# Reading an antibody interface on an FMN-binding protein

The target is an FMN-binding domain-containing protein from Actinomycetes: MPGTGGSTSPSTSGSASRTVTGDAVDTRWGPVQVQLTVAGGKITDVQVVEYPANNGRDQEINAQALPVLVQETLSAQSARIDMVSGATVTSDGYIGSLQSALDRAGL

The starting binder is an antibody Fv: VH: EVQLAESGGGLVQPGGSLRLSCAASGFSISSLPMHWVRQVTGNGLEWVSTIYITGKTHYSDSVKGRFTVSRENAKNALFLQINGLRAGDTAVYYCARDPIPPEGGDMLWGRGTLVTVSS VL: DIQMTQSPSSLSASLGDRVTITCRASQTIGDGLNWYQQKPGKAPKLLIYGASNLKIGVPSRFSGSGSGTDFTLTISSLQPEDFATYYCQQDYFDDPLTFGQGTRLEIK

Co-folded model of the target and the binder:
């Protein structure tokens, strides 16, 4: 049964998963921090656990940008993804945290 | 204590090149986006280039293909290689760092270095 | 690209005058507008962020207002140290940094 950090709970055949959190990357709008779920050497989910959300601008910009960045991550399986136009600072923080998480995950 | 200091400006012929430097103190050069902004005498501020935390770079259309921004973490310094210089590139060049909350729009600026392109 | 247009480009005024400088964005930027002061030979200095928030240490005679596309910087009673050039800068869209062309405030 797999389990690291976690104890996670093993269950069905073979799909051990674990979560790996990247560094919180400071930006002019606040920190951005990404957490990956990794199973079978692949990223299976990405959560943005910290991002700027303190005002209407942050909420509007990041509601558009973060889903795009997550989808690009899942498709590319790497940090080599495009920035989102109009949200280059959030994209920069996301990519930095993502790379840190990938490094910790050994991917 | 936290500060930026530009150097490397000077007088240059049209078509010539210079390498501008910006030394950072009190913070890591790679911890926030860094910018080059220039100011022609008697005119306003014009964005030139940004290097982001990840190392991605962006340039204004007026300098694309001629200017290259870079940083060297071991020297804690930002650089701007400026090639193919024209009279319109005569300006004071500032380096600037993005602010960090709660500073809002309060960028950290250097003192500037003058580039003069003369015929 | 977004354009920031300041008005007037220059202005002469006397000590004690009330001075108003305007900035117009080519598209809405909410309240994402900063005001800078620059004196000769010095780097720009932030006065106002988020259209109306006075930076700590800036005298209360400075104020900012506006949202959307139209913004105003006001100096309520001009002092000798206020003769400088003033810039607006949009802080809503991250790239590129965009400044107004500046307003030079001179002593009459």
């Amino acid at each position: 049964m797999p389990g690291t950090g976690g104890s996670t709970s093993p269950s069905t055949s073979g799909s051990a998963s674990r979560t790996v959190t990247g560094d919180a990357v400071d930006t002019r709008w606040g920190p951005v921090q990404v957490q990956l779920t990794v199973a079978g050497g692949k990223i299976t989910d990405v959560q943005v656990v910290e991002y700027p959300a303190n005002n209407g601008r942050d909420q509007e910009i990041n509601a558009q940008a973060l889903p795009v960045l997550v989808q690009e991550t899942l498709s590319a399986q790497s940090a080599r993804i495009d920035m989102v136009s109009g949200a280059t600072v959030t994209s920069d923080g996301y990519i930095g945290s993502l790379q840190s998480a990938l490094d910790r995950a050994g991917l | 204590e936290v500060q930026l200091a530009e150097s490397g400006g000077g007088l240059v012929q049209p078509g010539g090149s210079l390498r501008l430097s910006c030394a950072a103190s009190g913070f890591s050069i790679s911890s926030l986006p860094m910018h080059w902004v220039r100011q022609v005498t008697g005119n306003g501020l014009e964005w030139v280039s940004t290097i982001y935390i990840t190392g991605k770079t962006h340039y204004s259309d007026s300098v694309k293909g001629r200017f290259t921004v870079s940083r060297e973490n071991a020297k804690n310094a930002l650089f701007l290689q400026i090639n193919g210089l024209r009279a319109g590139d005569t300006a004071v060049y500032y380096c600037a760092r993005d602010p960090i909350p709660p500073e809002g729009g309060d960028m950290l600026w250097g003192r500037g270095t003058l580039v003069t392109v003369s015929s | 690209d977004i354009q920031m247009t300041q008005s007037p480009s220059s202005l002469s005024a006397s000590l004690g005058d009330r001075v108003t400088i305007t900035c117009r964005a080519s598209q809405t930027i909410g309240d994402g507008l900063n005001w800078y002061q620059q004196k000769p030979g010095k780097a720009p200095k932030l006065l106002i962020y988020g259209a109306s928030n006075l930076k700590i240490g800036v005298p209360s005679r400075f104020s900012g207002s506006g949202s959307g596309t139209d913004f105003t910087l006001t100096i309520s009673s001009l002092q000798p140290e206020d003769f400088a050039t003033y810039y607006c800068q949009q802080d809503y869209f991250d790239d590129p940094l965009t400044f107004g062309q500046g307003t030079r405030l001179e002593i009459k």

Antibody residues are marked VH or VL and numbered sequentially along each chain. All structures and binding outcomes here come from computation, and none has been measured.

The site combines helices and loops. At the start, CDR-H2 lies against target M83, T88, D92 and I95, while CDR-H1 touches target T27 and CDR-H3 meets target R28. CDR-L3 reaches across target R28, W29, R57, I61, T88 and V89. Each round mutates the best design so far, called the reference, and is compared with it.

## Around target R28 and D92

Round 1. What happens with VH P99N/VL D91G, in CDR-H3 and CDR-L3?

Result: Predicted affinity is far lower. In the reference, VH P99 rests against target R28, while VL D91 forms a salt bridge with that arginine and touches target W29. The variant cannot be placed reliably on the target. Losing both a rigid ring and a complementary charge could explain this, but the two effects cannot be separated.

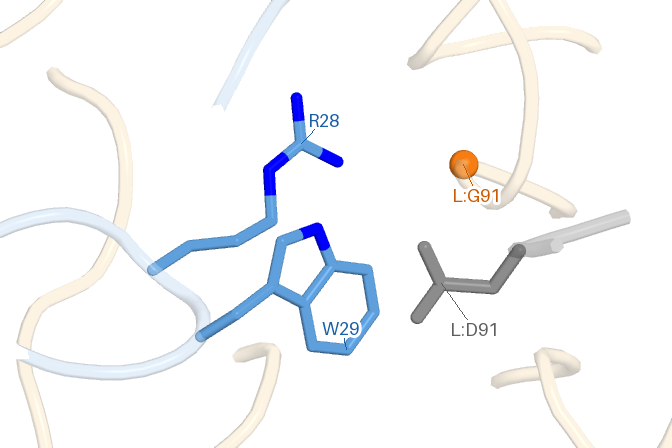
VL D91G is shown near target R28 and W29, with the old side chain in gray, the new residue in orange and the target's residues in blue. In every panel, a dashed line is a polar contact in that particular model; the text follows the consensus of the predictions, so the two can differ.

Round 2. How does VH I53K, in CDR-H2, fare?

Result: It is predicted to be very harmful. VH I53 lies against target D92 and makes a backbone hydrogen bond to it. Lysine might seem a natural partner for aspartate, yet no convincing binding arrangement emerges. Its long, charged side chain may not fit here.

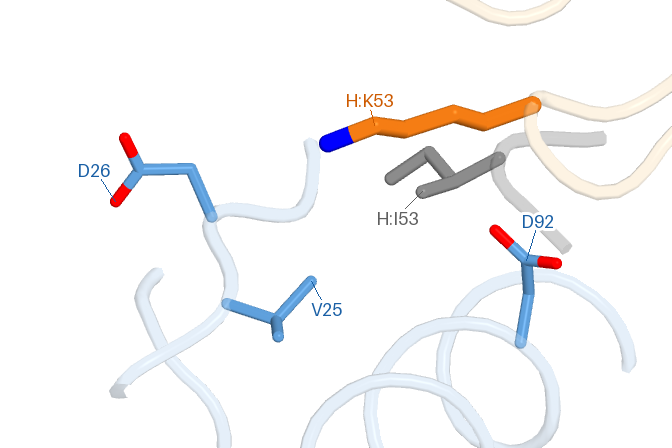
VH I53K is shown with target V25, D26 and D92.

Round 3. Can valine stand in for proline in CDR-H3, as VH P99V?

Result: The variant is inferior by the score. Valine still touches target R28, but VH D98 stops packing against that arginine and VL D91 loses target W29, although VL D94 gains target T88. Proline restricts the backbone, so it may hold a loop shape that suits nearby residues.

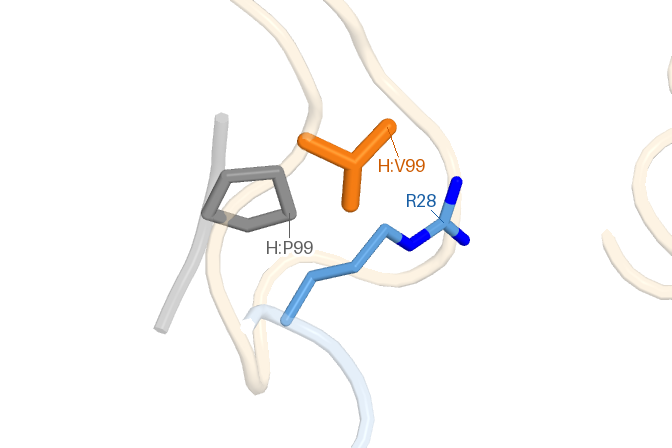
VH P99V is shown beside target R28.

Round 4. What does VH L32H do in CDR-H1?

Result: Predicted affinity is higher, and this design becomes the reference. Leucine touches target T27, whereas histidine has no persistent target contact. Elsewhere, VL D94 gains packing against target G86 and T88. A small shift in how the antibody sits is possible, but the contacts at the mutated position do not explain the gain.

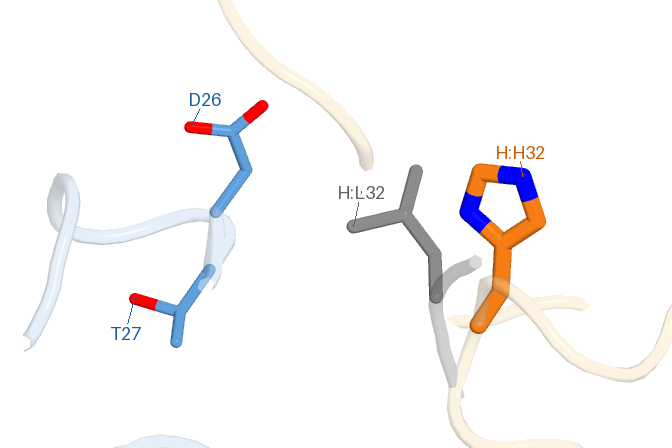
VH L32H is shown with target D26 and T27.

## CDR-L3 and the neighboring heavy-chain loops

Round 5. What follows when VL D94Y puts an aromatic ring in CDR-L3?

Result: The design is far inferior by the score. VL D94 forms a salt bridge with target R57 and hydrogen bonds with target W29 and the backbone of G86, T88 and V89, nestling against the stretch from G86 to V89. With tyrosine, the model finds no dependable placement. A small carboxylate is well suited to backbone amides at the start of a helix, and a bulky neutral ring probably cannot take over that role.

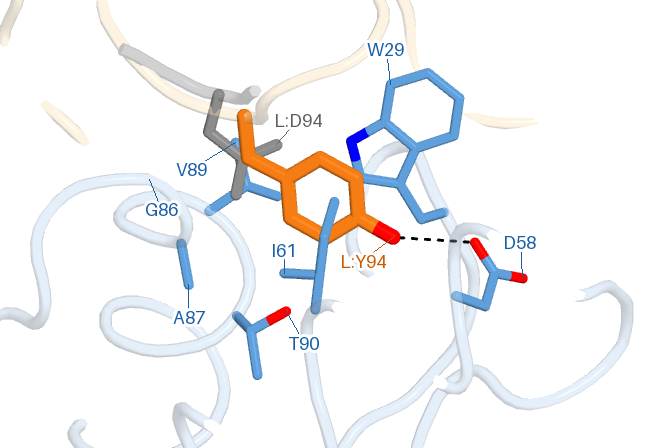
VL D94Y is shown among target residues including W29, G86, A87 and V89.

Round 6. How do two glutamates, VH K56E/VL D95E, fare in CDR-H2 and CDR-L3?

Result: Together they are predicted to be harmful. VH K56 hydrogen-bonds to the backbone of target I81 and lies against target M83 and I95; glutamate keeps only M83. VL D95 contacts target S85 and hydrogen-bonds to target T88 and the G86 backbone; glutamate merely grazes T88. VH Y52 also loses its hydrogen bond to target T88, and VL Y92 loses target E60 and I61. Either mutation could be responsible.

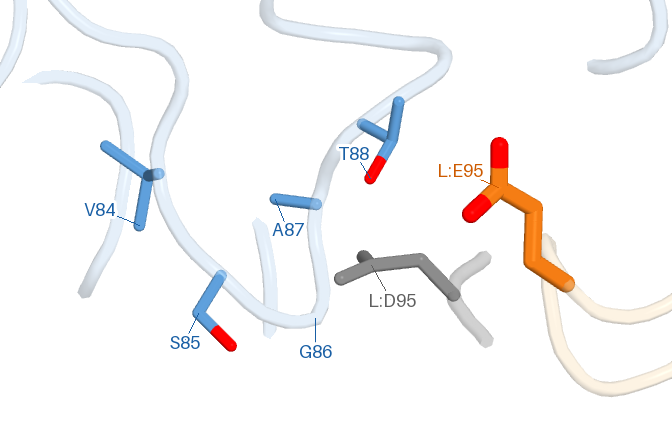
VL D95E is shown along target V84 to T88.

Round 7. What about VH K56Y/VL F93T, in the same two loops?

Result: Predicted affinity is much lower. VH Y56 retains only target M83 from the lysine's partners. VL F93 rests on target I61 and G86, but threonine leaves both and just brushes target R28. Its neighbors suffer too: VL Y92 loses target I61, and VL D94 and D95 lose their hydrogen bonds to target G86. The phenyl ring may brace CDR-L3, though this pair alone cannot establish that.

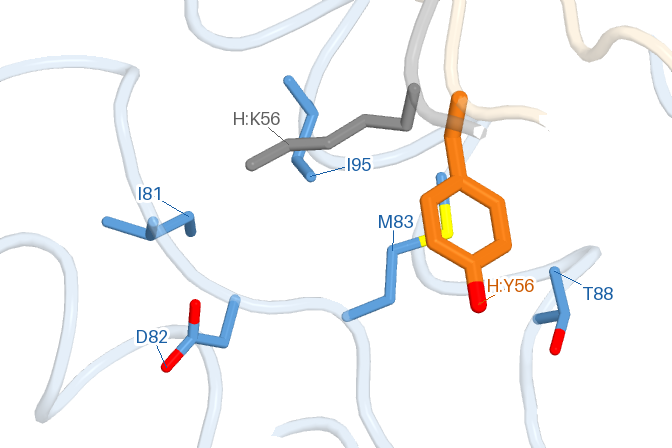
VH K56Y is shown with target residues including I81, M83 and I95.

Round 8. What is the effect of VH P101T/VL D94G, in CDR-H3 and CDR-L3?

Result: By the score, this pair is far inferior. It removes a proline that lies against target R28 and the carboxylate that pairs with target R57, and the resulting complex is too uncertain to describe. Both substitutions allow more backbone freedom, which may add to the cost, but their individual shares are unknown.

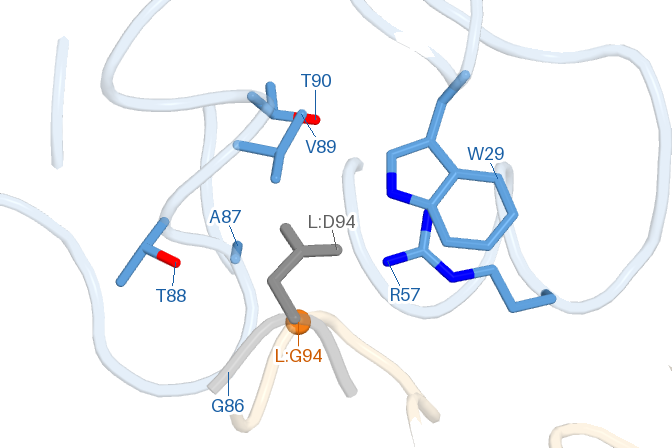
VL D94G, overlaid on the earlier design's pose, is shown with target W29, R57 and G86 to T90.

## Along target I81 to I95

Round 9. How does VH K56Y behave by itself?

Result: Predicted affinity is lower. Like lysine, tyrosine hydrogen-bonds to the backbone of target I81 and touches target M83 and I95, so local contacts do not explain the decline. Elsewhere, VL D95 loses its hydrogen bond to target T88. The setback is smaller than in round 7, suggesting that VL F93T adds to the damage there.

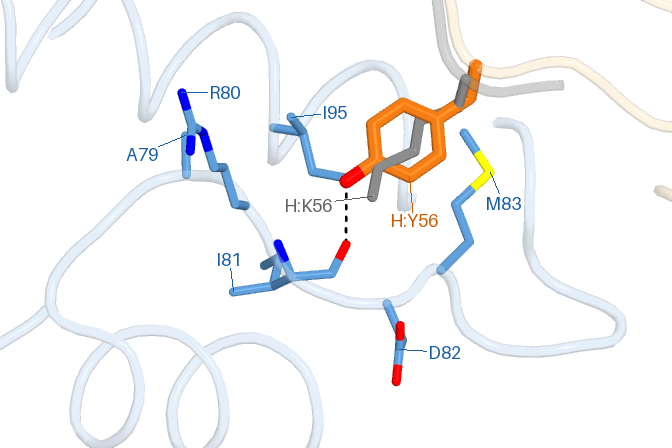
VH K56Y is shown with target A79 to M83 and I95.

Round 10. What does VH H58Y do, farther along CDR-H2?

Result: It is predicted to be harmful. Histidine only skims target M83 and T88, and tyrosine skims M83 alone. VH P101 gains contact with target T27, but VH K56 loses its hydrogen bond to target I81. The larger ring may disturb its neighbors while adding little itself.

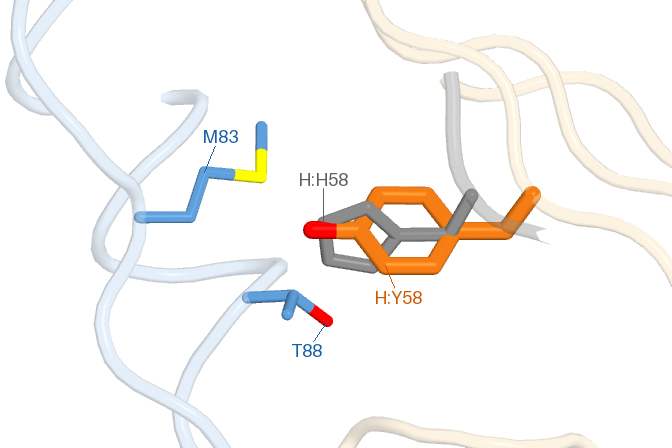
VH H58Y is shown near target M83 and T88.

Round 11. What happens with VL D95E alone?

Result: The variant is inferior by the score. The aspartate's packing and its hydrogen bonds to target G86 and T88 give way to a faint contact with T88. VL F93 and D94 also lose packing against target G86, and VL D94 against target T88. Since the charge is unchanged, glutamate's extra methylene is the likely problem.

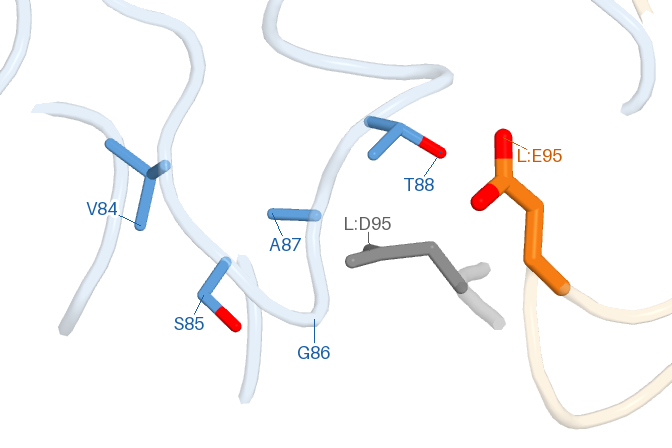
VL D95E is shown with target V84, S85, G86, A87 and T88.

Round 12. How does CDR-H2 respond to VH I53T/K56Y?

Result: The pair is predicted to be helpful, and both mutations join VH L32H in the reference. VH T53 keeps the backbone hydrogen bond to target D92 and replaces isoleucine's packing with a further hydrogen bond, as befits a hydroxyl beside a carboxylate. VH Y56 keeps the lysine's contacts, adding a hydrogen bond to the backbone of target A79 and packing against target I81. Because VH K56Y alone lowers predicted affinity, threonine may either outweigh its cost or help the ring settle. Without a test of VH I53T alone, both readings remain open.

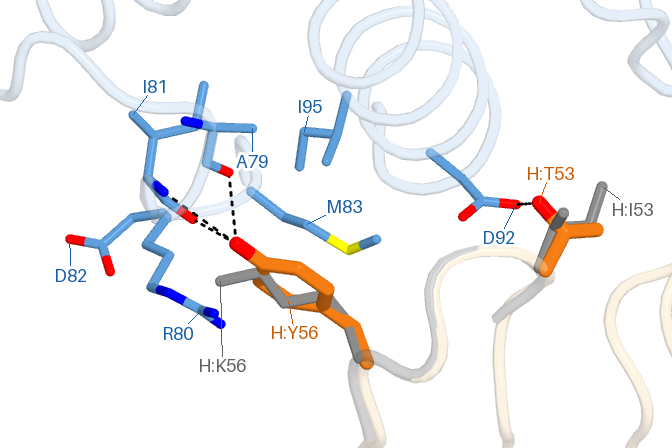
VH I53T/K56Y is shown with target residues including A79, I81, M83, D92 and I95.

## CDR-L3 at the helix of target R57 and I61

Round 13. What comes of exchanging a ring for an acid with VL Y92E?

Result: Predicted affinity is far lower. VL Y92 lies against target R57 and I61, with a backbone hydrogen bond to R57 and another hydrogen bond to target E60. The glutamate variant has no well-defined position on the target. It probably sacrifices the ring's broad surface and may repel target E60.

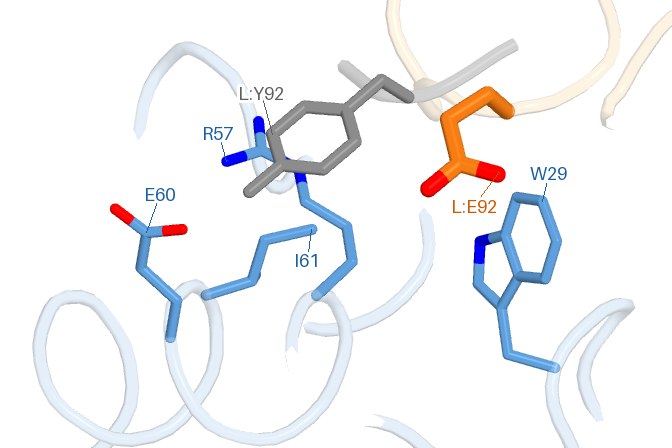
VL Y92E is shown with target W29, R57, E60 and I61.

Round 14. What if the adjacent position changes too, as VL Y92E/F93I?

Result: This design is far inferior by the score. Besides the tyrosine, it loses the phenyl ring that rests on target I61 and G86, and its placement is again uncertain. VL Y92E already causes a large predicted loss, so little can be concluded about isoleucine.

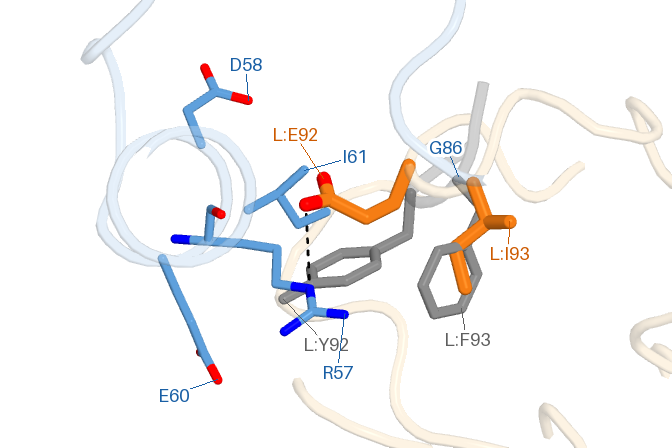
VL Y92E/F93I is shown with target R57, D58, E60, I61 and G86.

Round 15. How does VL F93T fare on its own?

Result: It is predicted to be very harmful. Phenylalanine spans target I61 and G86, while the threonine variant yields no trustworthy complex. A short polar side chain probably cannot fill that space, in keeping with the CDR-L3 contacts lost in round 7.

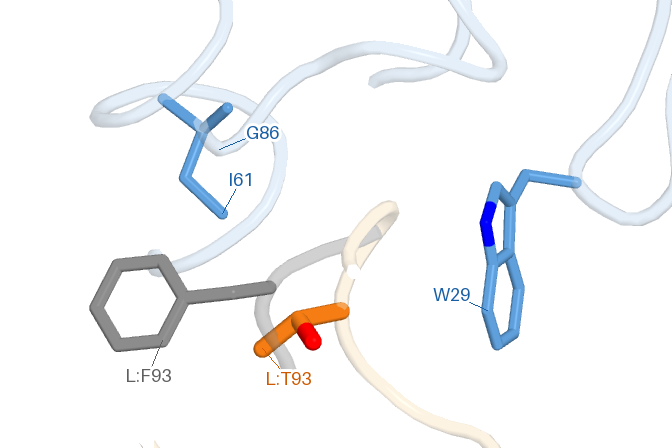
VL F93T is shown with target W29, I61 and G86.

## The whole interface

The best design is that of round 12, carrying VH L32H/I53T/K56Y with VL unchanged. It is far superior to the start by the score, and its interface is predicted with confidence.

Its sequence is: VH: EVQLAESGGGLVQPGGSLRLSCAASGFSISSHPMHWVRQVTGNGLEWVSTIYTTGYTHYSDSVKGRFTVSRENAKNALFLQINGLRAGDTAVYYCARDPIPPEGGDMLWGRGTLVTVSS VL: DIQMTQSPSSLSASLGDRVTITCRASQTIGDGLNWYQQKPGKAPKLLIYGASNLKIGVPSRFSGSGSGTDFTLTISSLQPEDFATYYCQQDYFDDPLTFGQGTRLEIK

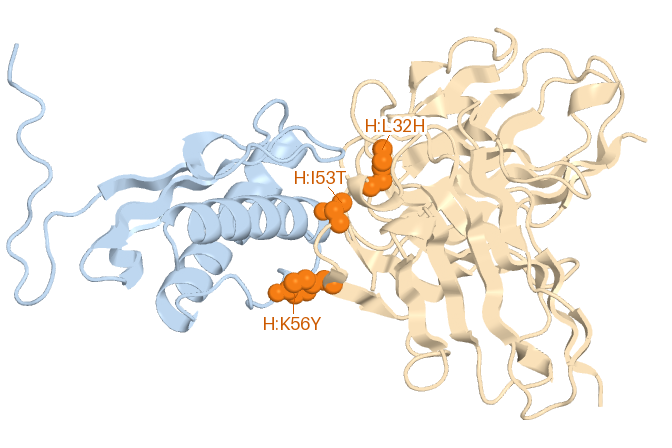
The final complex is shown with the target in pale blue, the binder in pale orange and the side chains of VH L32H/I53T/K56Y as orange spheres.

In CDR-L3, the predictions favor aromatic rings at VL 92 and 93 against target I61, followed by aspartates at VL 94 and 95 along target S85 to V89, with VL D94 also pairing with target R57. Target R28 is met by VH P99, VH P101 and VL D91, although the last two are tested only in double mutants.

In CDR-H2, they favor a small hydroxyl side chain at VH 53, facing target D92, together with tyrosine at VH 56 over target I81, M83 and I95. VH Y52 and T54 add hydrogen bonds to target T88 and D92, respectively, but are never varied. At VH 32, histidine is preferred to leucine despite lacking a steady contact.

The predictions argue against removing the rings at VL 92 or 93, enlarging the aspartates at VL 94 or 95, or replacing the proline at VH 99. They also disfavor lysine at VH 53, tyrosine at VH 58, and tyrosine at VH 56 without the accompanying threonine at VH 53.